Side-chain replacements in a minibinder against a minor capsid protein

Target, the minor capsid protein (possibly a single domain of it): MNTLSIEYDILKCGDTSHSFVLSAAADGITQTFTDESQVVVKVGDANLKQVATLDTLVNEDGSLIASSANLAKLTAGQYSVELWQTTDTGVVVYPSNGQAIITLMPSIN

Starting binder, 71 residues: LSLWTRAVIRVIKELKRRIPRMQEELATGGAGELREAKTPAGRRRVRKKIRSLKRRLPRNQAKLARLLAEQ

Predicted complex (target, then binder):
């Protein structure tokens, strides 16, 4: 069972300076990443239509730091987040069950 | 320094180290490793490694360029 946890998962709509910390695990074993080019972090709307891709960097502990820079045009609401990892045998998706969520809070328009 | 800024600095340093190693492996190591591999499975592993490097190298180069432009 693949899991994805997101720290700092609440931000104001329009905030392009916000950072998320993403931690992936497979069957409870924390996964570490060393090459950002092997992962894609997708943001989906309520219908799971992709609306953004997060810019990411590998953290010191092998987890990912993601930026809100590509979320500037999204409206307030809750969004699904998935981490897609390319491996030698195919693609692994985190989470494998359910959804990881970020919340864009209403902001002054 | 923010988490993002510290990560940018670290990743730039890592990419500057990683890219020349990948370039050298593509230029000199792949054919030699292929000739030295004695089994079909060993040769298949070397070919997969070369294909992975060919895909990853330009992505790493582009990432470095983007991070340097952001400084």
């Amino acid at each position: 069972m693949n899991t994805l946890s997101i720290e700092y998962d609440i931000l104001k709509c329009g905030d392009t300076s916000h950072s998320f910390v993403l931690s992936a695990a497979a069957d409870g074993i924390t996964q570490t990443f060393t090459d950002e080019s092997q992962v894609v972090v997708k943001v989906g709307d309520a219908n799971l239509k992709q609306v953004a891709t997060l810019d990411t960097l590998v953290n010191e502990d092998g987890s990912l730091i993601a930026s809100s820079a590509n979320l500037a045009k999204l409206t307030a609401g809750q969004y699904s987040v998935e981490l897609w990892q390319t491996t030698d045998t195919g693609v692994v998706v985190y989470p494998s069950n359910g959804q990881a969520i970020i919340t864009l809070m209403p902001s002054i328009n | 320094l923010s988490l993002w800024t510290r990560a940018v600095i670290r990743v730039i340093k890592e990419l500057k180290r990683r890219i020349p190693r990948m370039q050298e492996e593509l230029a000199t190591g792949g054919a030699g490793e292929l000739r030295e591999a004695k089994t079909p499975a060993g040769r298949r592993r070397v070919r997969k490694k070369i294909r992975s490097l060919k895909r990853r190298l330009p992505r790493n180069q582009a990432k470095l360029a983007r991070l340097l432009a952001e400084q």

The site combined a strand surface around target Thr56, Leu57, Val58 and Ile65 with a polar stretch from Thr34 to Gln38. Helix 1 of the binder laid Trp4, Ala7, Val8 and Val11 against target Leu57, while Arg18 on helix 1 and Arg56 on helix 2 formed salt bridges with target Asp35.

All structures and effects described here came from computation, and none was measured. Each mutant was built on, and compared with, the best design so far, called the template.

S52R, in helix 2, underperformed in silico. Binder Ser52 had no steady contact with the target, and the arginine mutant could not be docked with confidence. No lost serine contact accounted for this, and the starting design remained the template.

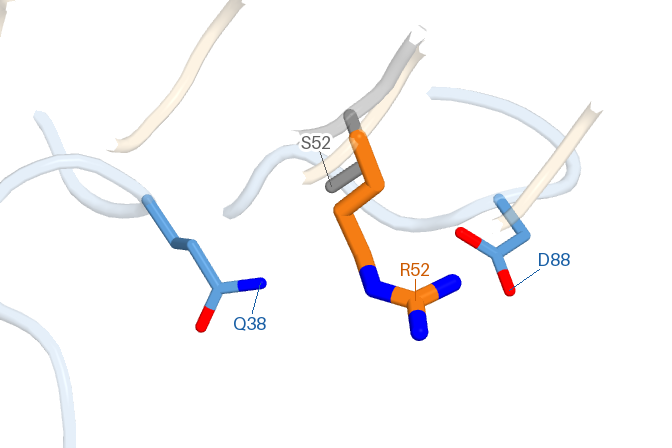
S52R overlaid on the template's pose near target Gln38 and Asp88, with the old side chain in gray, the new one in orange and target residues in blue. In every panel, a dashed line is a polar contact in that particular model; a bond that most other predictions lack is treated as absent in the text.

A27R, in helix 1, was disfavored by the calculation. Binder Ala27 lay away from the target, yet the mutant's binding mode was uncertain. The contacts offered no explanation, and alanine was kept.

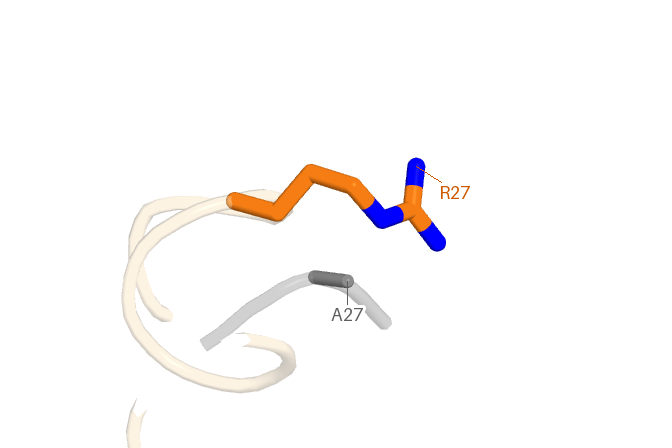
A27R, with no target residue near enough to show.

With R59L, predicted affinity increased sharply. Binder Arg59, in helix 2, had rested against target Ser37 without forming a salt bridge, and leucine rested against the same residue. A compact nonpolar side chain may cover that spot more cheaply than a long, flexible one whose charge needs water or a partner. This mutant became the template.

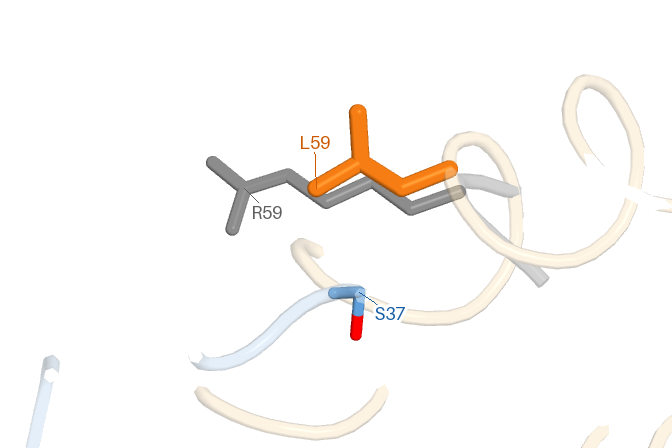
R59L beside target Ser37.

V8A/N60L was predicted to be deleterious. In helix 1, alanine only grazed target Leu57, against which Val8 had packed. In helix 2, leucine lay against target Ser37 but could not make the hydrogen bonds that Asn60 had made to Asp35 and Ser37. Binder Arg18 also lost a salt bridge with target Glu36. This pair alone could not show which replacement was responsible, and it was dropped.

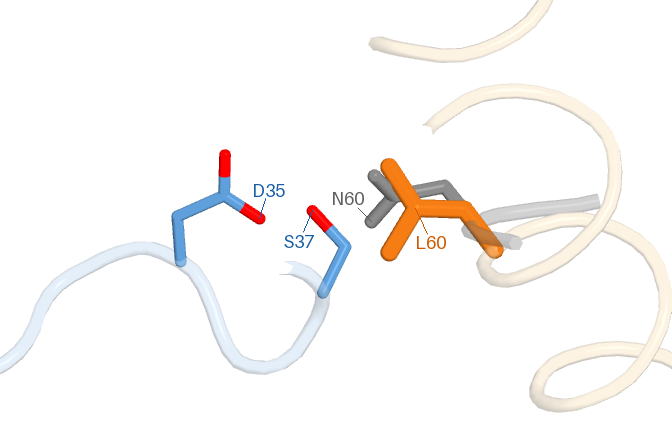
N60L beside target Asp35 and Ser37.

R56Y was expected to hurt badly. Binder Arg56 had paired with target Asp35 and leaned on Gln38, whereas the tyrosine mutant found no reliable placement. Tyrosine has no positive charge to offer the aspartate, which probably mattered. Arginine stayed.

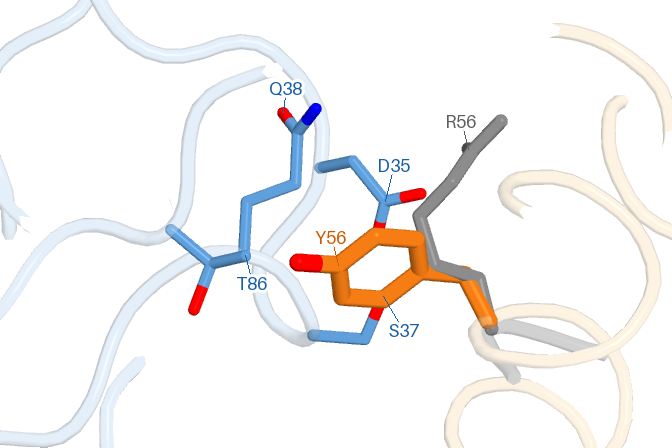
R56Y overlaid on the template's pose, with target Asp35, Ser37, Gln38 and Thr86.

For L3T, predicted affinity fell steeply. Binder Leu3, at the start of helix 1, had only brushed target Tyr8, Val21 and Ile65, but with threonine the model could not settle on a complex. Even light nonpolar cover may have counted here, and threonine is also a poorer helix former. The template was unchanged.

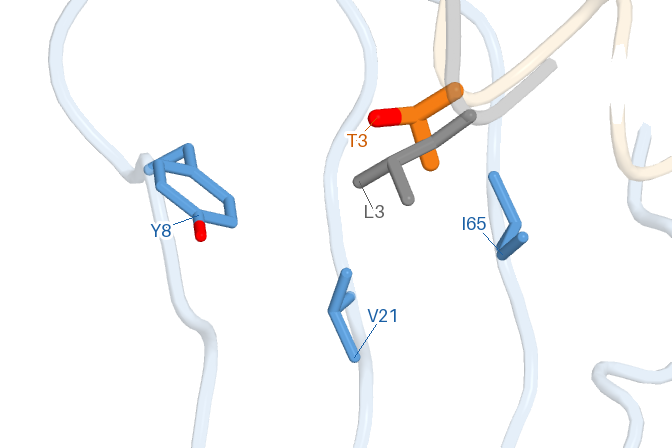
L3T near target Tyr8, Val21 and Ile65.

V8A/E14N, both in helix 1, outperformed the template in silico. Ala8 again kept only a faint contact with target Leu57, neither Glu14 nor Asn14 touched the target steadily, and binder Asn60 lost its hydrogen bond to target Ser37. The contacts did not explain the gain. Removing a negative charge may have suited this acidic target, but neither replacement was tested alone. Both were carried forward.

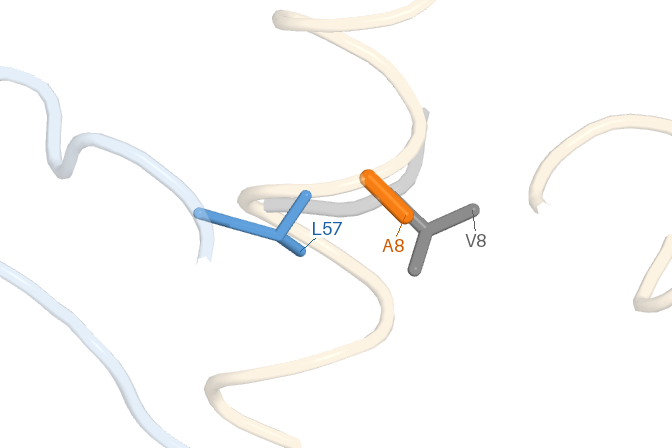
V8A beside target Leu57.

The calculation disfavored R55K/L59Q, both in helix 2. Binder Arg55 had lightly touched target Ser37, Gln38 and Thr86, whereas lysine held no steady contact. Gln59 still lay against Ser37, and binder Lys48 gained a hydrogen bond to the backbone of target Asp88. Either the shorter reach of lysine or the return of a polar group at position 59 could have been the cost. Neither was adopted.

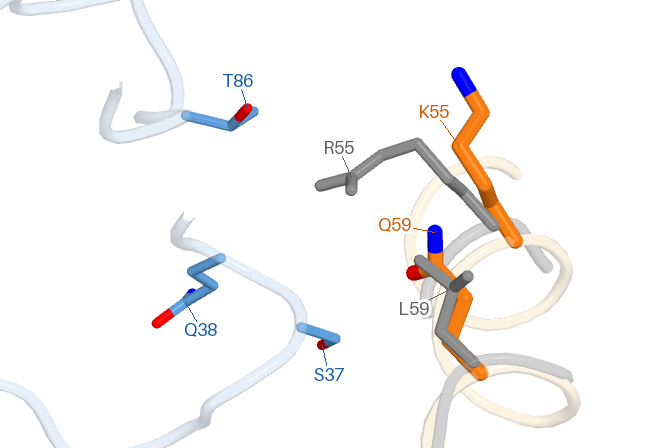
R55K and L59Q with target Ser37, Gln38 and Thr86.

I9P/N60L was predicted to be strongly deleterious. Position 9, in helix 1, had no steady target contact as either residue. Binder Asn60, which in this template only skimmed target Asp35 and Ser37, gave way to a leucine pressed against Ser37. Binder Leu3 gained packing on target Ile65, but Ala7 lost its packing on Leu57 and Arg18 again lost its salt bridge with Glu36. The pair was set aside.

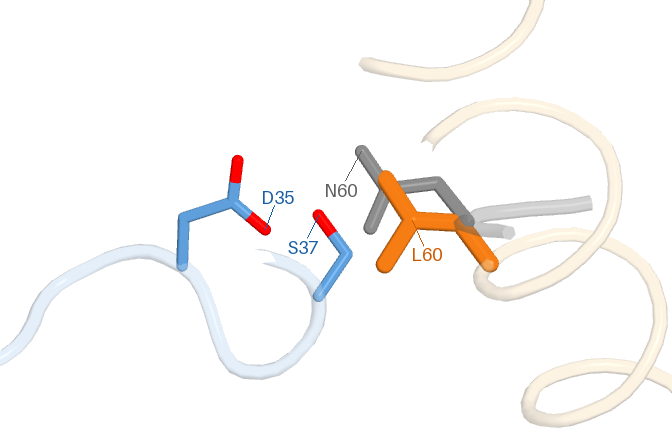
N60L, from the I9P/N60L mutant, beside target Asp35 and Ser37.

I9P alone was expected to help. Pro9 made no steady contact itself, but binder Leu3 packed against target Ile65 and Lys48 hydrogen-bonded to the backbone of target Asp88. Binder Ala7 eased off target Leu57, and Glu70 no longer sat close to the like charge of target Asp55. Proline usually bends or breaks a helix, so it may have reseated the start of helix 1. This mutant became the template, and the comparison assigned the preceding loss to N60L.

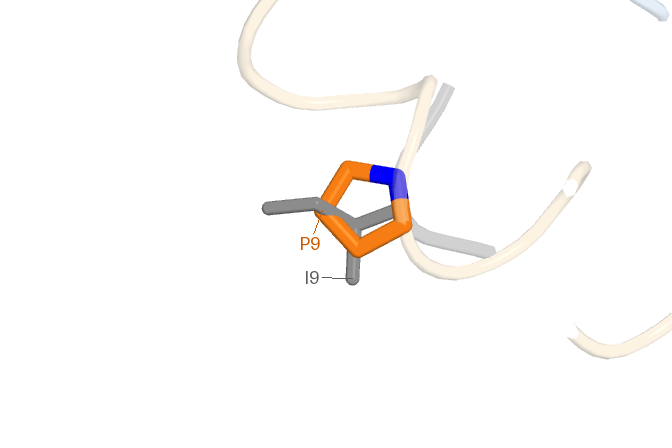
I9P, with no target residue close enough to draw.

L53A underperformed by a wide margin in silico. Binder Leu53, in helix 2, had no steady contact with the target, yet the alanine mutant lacked a dependable bound position. The leucine may have helped hold the binder's helices together, though the interface contacts could not show this. It was retained.

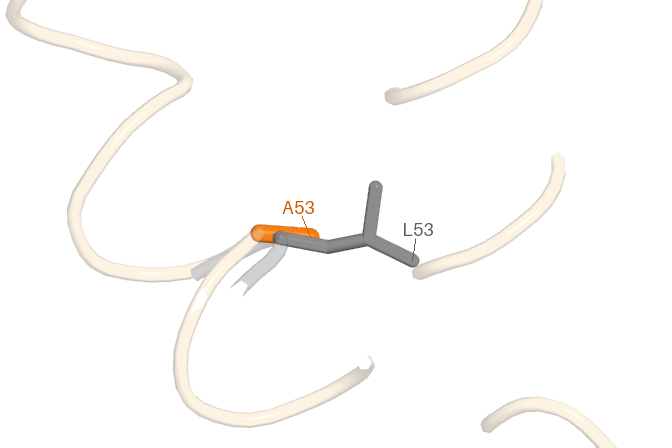
L53A overlaid on the template's pose, with no target residue in range.

N60V brought a large decrease in predicted affinity. In this template binder Asn60 hydrogen-bonded to target Ser37, and with valine the complex was no longer confidently modelled. Taken with N60L, this suggested that the spot called for a polar side chain able to form hydrogen bonds. Asparagine stayed.

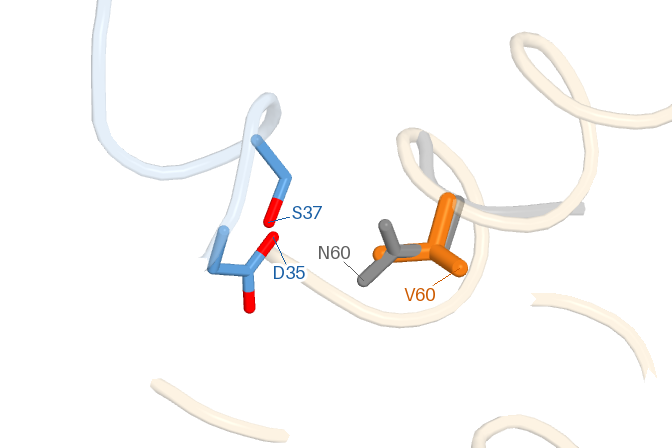
N60V overlaid on the template's pose near target Asp35 and Ser37.

S2A was strongly disfavored by the calculation. Binder Ser2, in the loop before helix 1, had made only glancing contact with target Ser19, too little to explain why the mutant's placement became uncertain. Serine often caps the start of a helix through its hydroxyl, which alanine lacks, so the cause may have lain within the binder. The replacement was not kept.

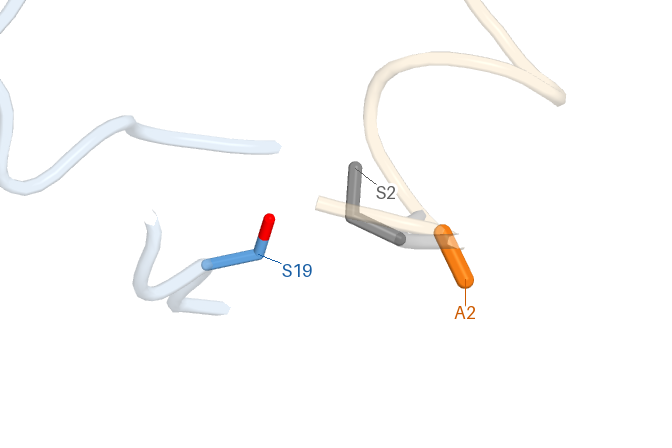
S2A overlaid on the template's pose beside target Ser19.

R10H/K48H was expected to do considerable harm. Binder Arg10, in helix 1, had hydrogen-bonded to the backbone of target Val58 and lain along target Asn59 and Glu60. Binder Lys48, in helix 2, had reached the backbone of target Asp88. The mutant gave no trustworthy complex. Histidine is shorter and mostly uncharged, so it may have missed either backbone partner, but the two effects could not be separated. The template stood.

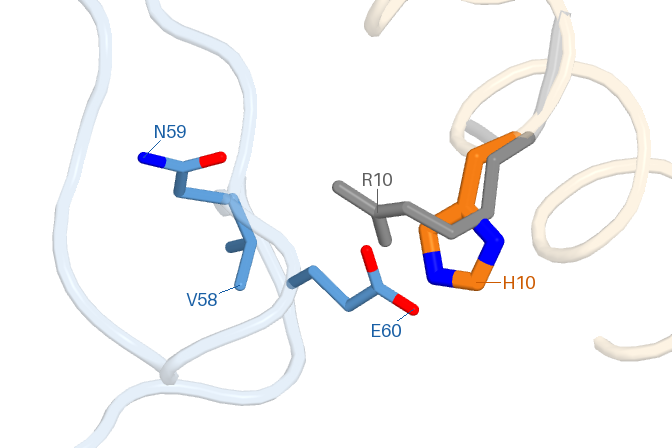
R10H overlaid on the template's pose, with target Val58, Asn59 and Glu60.

Predicted affinity dropped far with L3K/L59F. Binder Leu3 by now packed against target Tyr8, Ser19 and Ile65, and Leu59 against Ser37, but the mutant had no well-defined binding mode. Lysine would bring charge to a largely nonpolar patch, and phenylalanine might be too bulky beside Ser37. Either could have been at fault, and both leucines were kept.

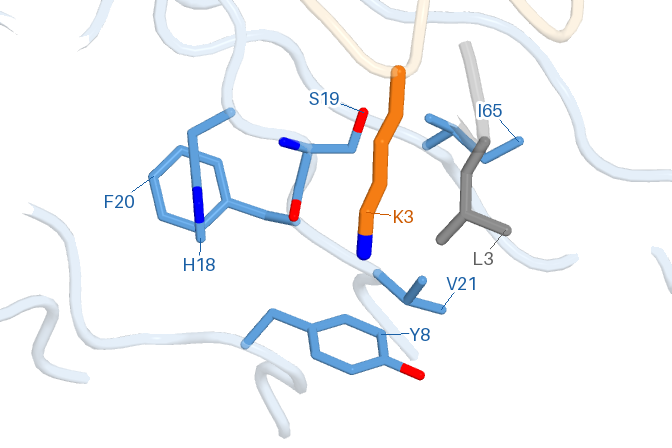
L3K overlaid on the template's pose among target Tyr8, His18, Ser19, Phe20, Val21 and Ile65.

R56Q was predicted to be highly deleterious. Binder Arg56 had bridged to target Asp35 while lying against Ser37 and Gln38, and the glutamine mutant could not be placed reliably. Glutamine can form hydrogen bonds but, like tyrosine, is neutral, so both results pointed to a need for arginine's charge or reach. Arg56 remained.

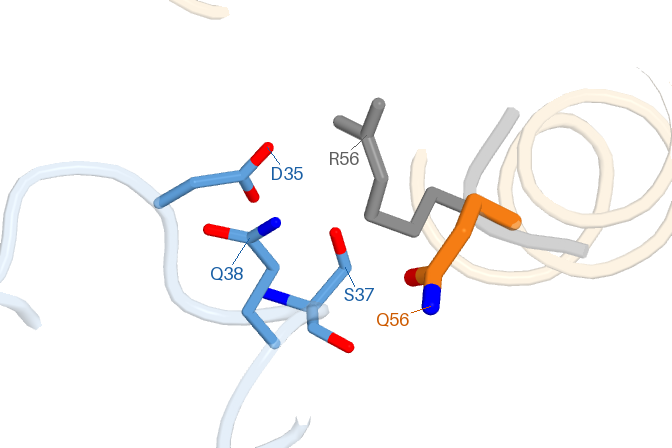
R56Q overlaid on the template's pose, with target Asp35, Ser37 and Gln38.

W4Y fell well short of the template in silico. Binder Trp4 had spread across target Asp55, Thr56, Leu57, Ile65, Ala66 and Ser67, and with tyrosine the docking became uncertain. A single ring tipped with a hydroxyl probably could not cover the strands as the broader indole did. Tryptophan was kept.

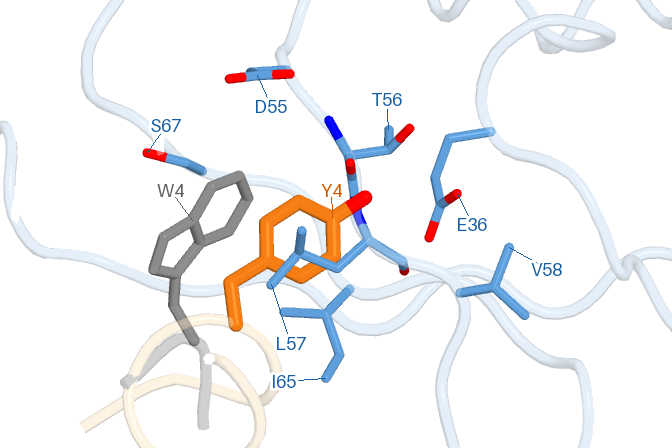
W4Y overlaid on the template's pose, with target Glu36, Asp55, Thr56, Leu57, Val58, Ile65 and Ser67.

The calculation heavily disfavored A7V. Binder Ala7 had just grazed target Leu57 and Ile65, while valine packed against Leu57 and Asn59, and binder Arg10 gained a salt bridge with target Glu60. However, binder Leu3 came away from target Tyr8 and Ser19, Arg10 lost its hydrogen bond to the Val58 backbone, and binder Glu70 moved back near target Asp55. The extra bulk seemed to shift helix 1, trading local packing for contacts elsewhere. Alanine stayed.

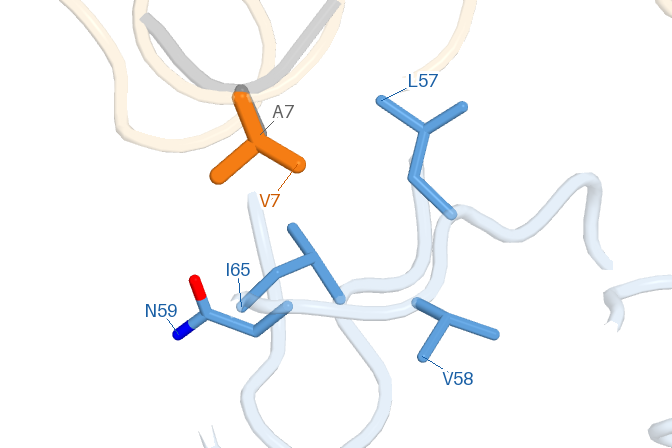
A7V with target Leu57, Val58, Asn59 and Ile65.

The best design overall was V8A/I9P/E14N/R59L, which far outperformed the starting binder in silico and had a confidently modelled interface.

Its sequence: LSLWTRAAPRVIKNLKRRIPRMQEELATGGAGELREAKTPAGRRRVRKKIRSLKRRLPLNQAKLARLLAEQ

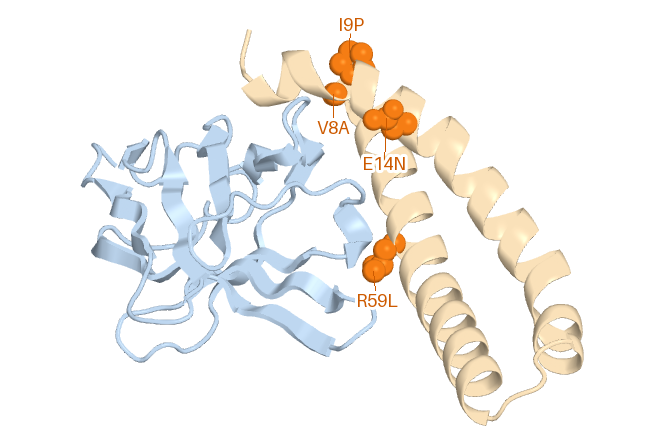
The final complex, with the target in pale blue, the binder in pale orange and the side chains that differ from the start as orange spheres.

On the target's strands, the predictions favored broad nonpolar cover: binder Trp4 across Leu57, Ile65 and their neighbors, Leu3 against Tyr8, Ser19 and Ile65, and a small residue at position 7. Binder Val11 and Leu67 also packed on Leu57. Around this patch, the favored design set long cationic side chains against acids and backbone groups. Binder Arg56 paired with Asp35, Arg18 with Asp35 and Glu36, and Lys63 and Arg66 with Asp55, while Arg10, Lys48 and Arg55 reached the backbones of Val58, Asp88 and Ser37. Of these, only Arg56 was tested alone. Beside target Ser37, the predictions preferred leucine at binder position 59 and a hydrogen-bonding asparagine at 60.

They argued against neutral residues at 56, nonpolar ones at 60, polar ones at 3, a smaller ring at 4 and added bulk at 7. Positions with little or no target contact also mattered in the models, which favored proline at 9 and the original Ser2, Ala27, Ser52 and Leu53.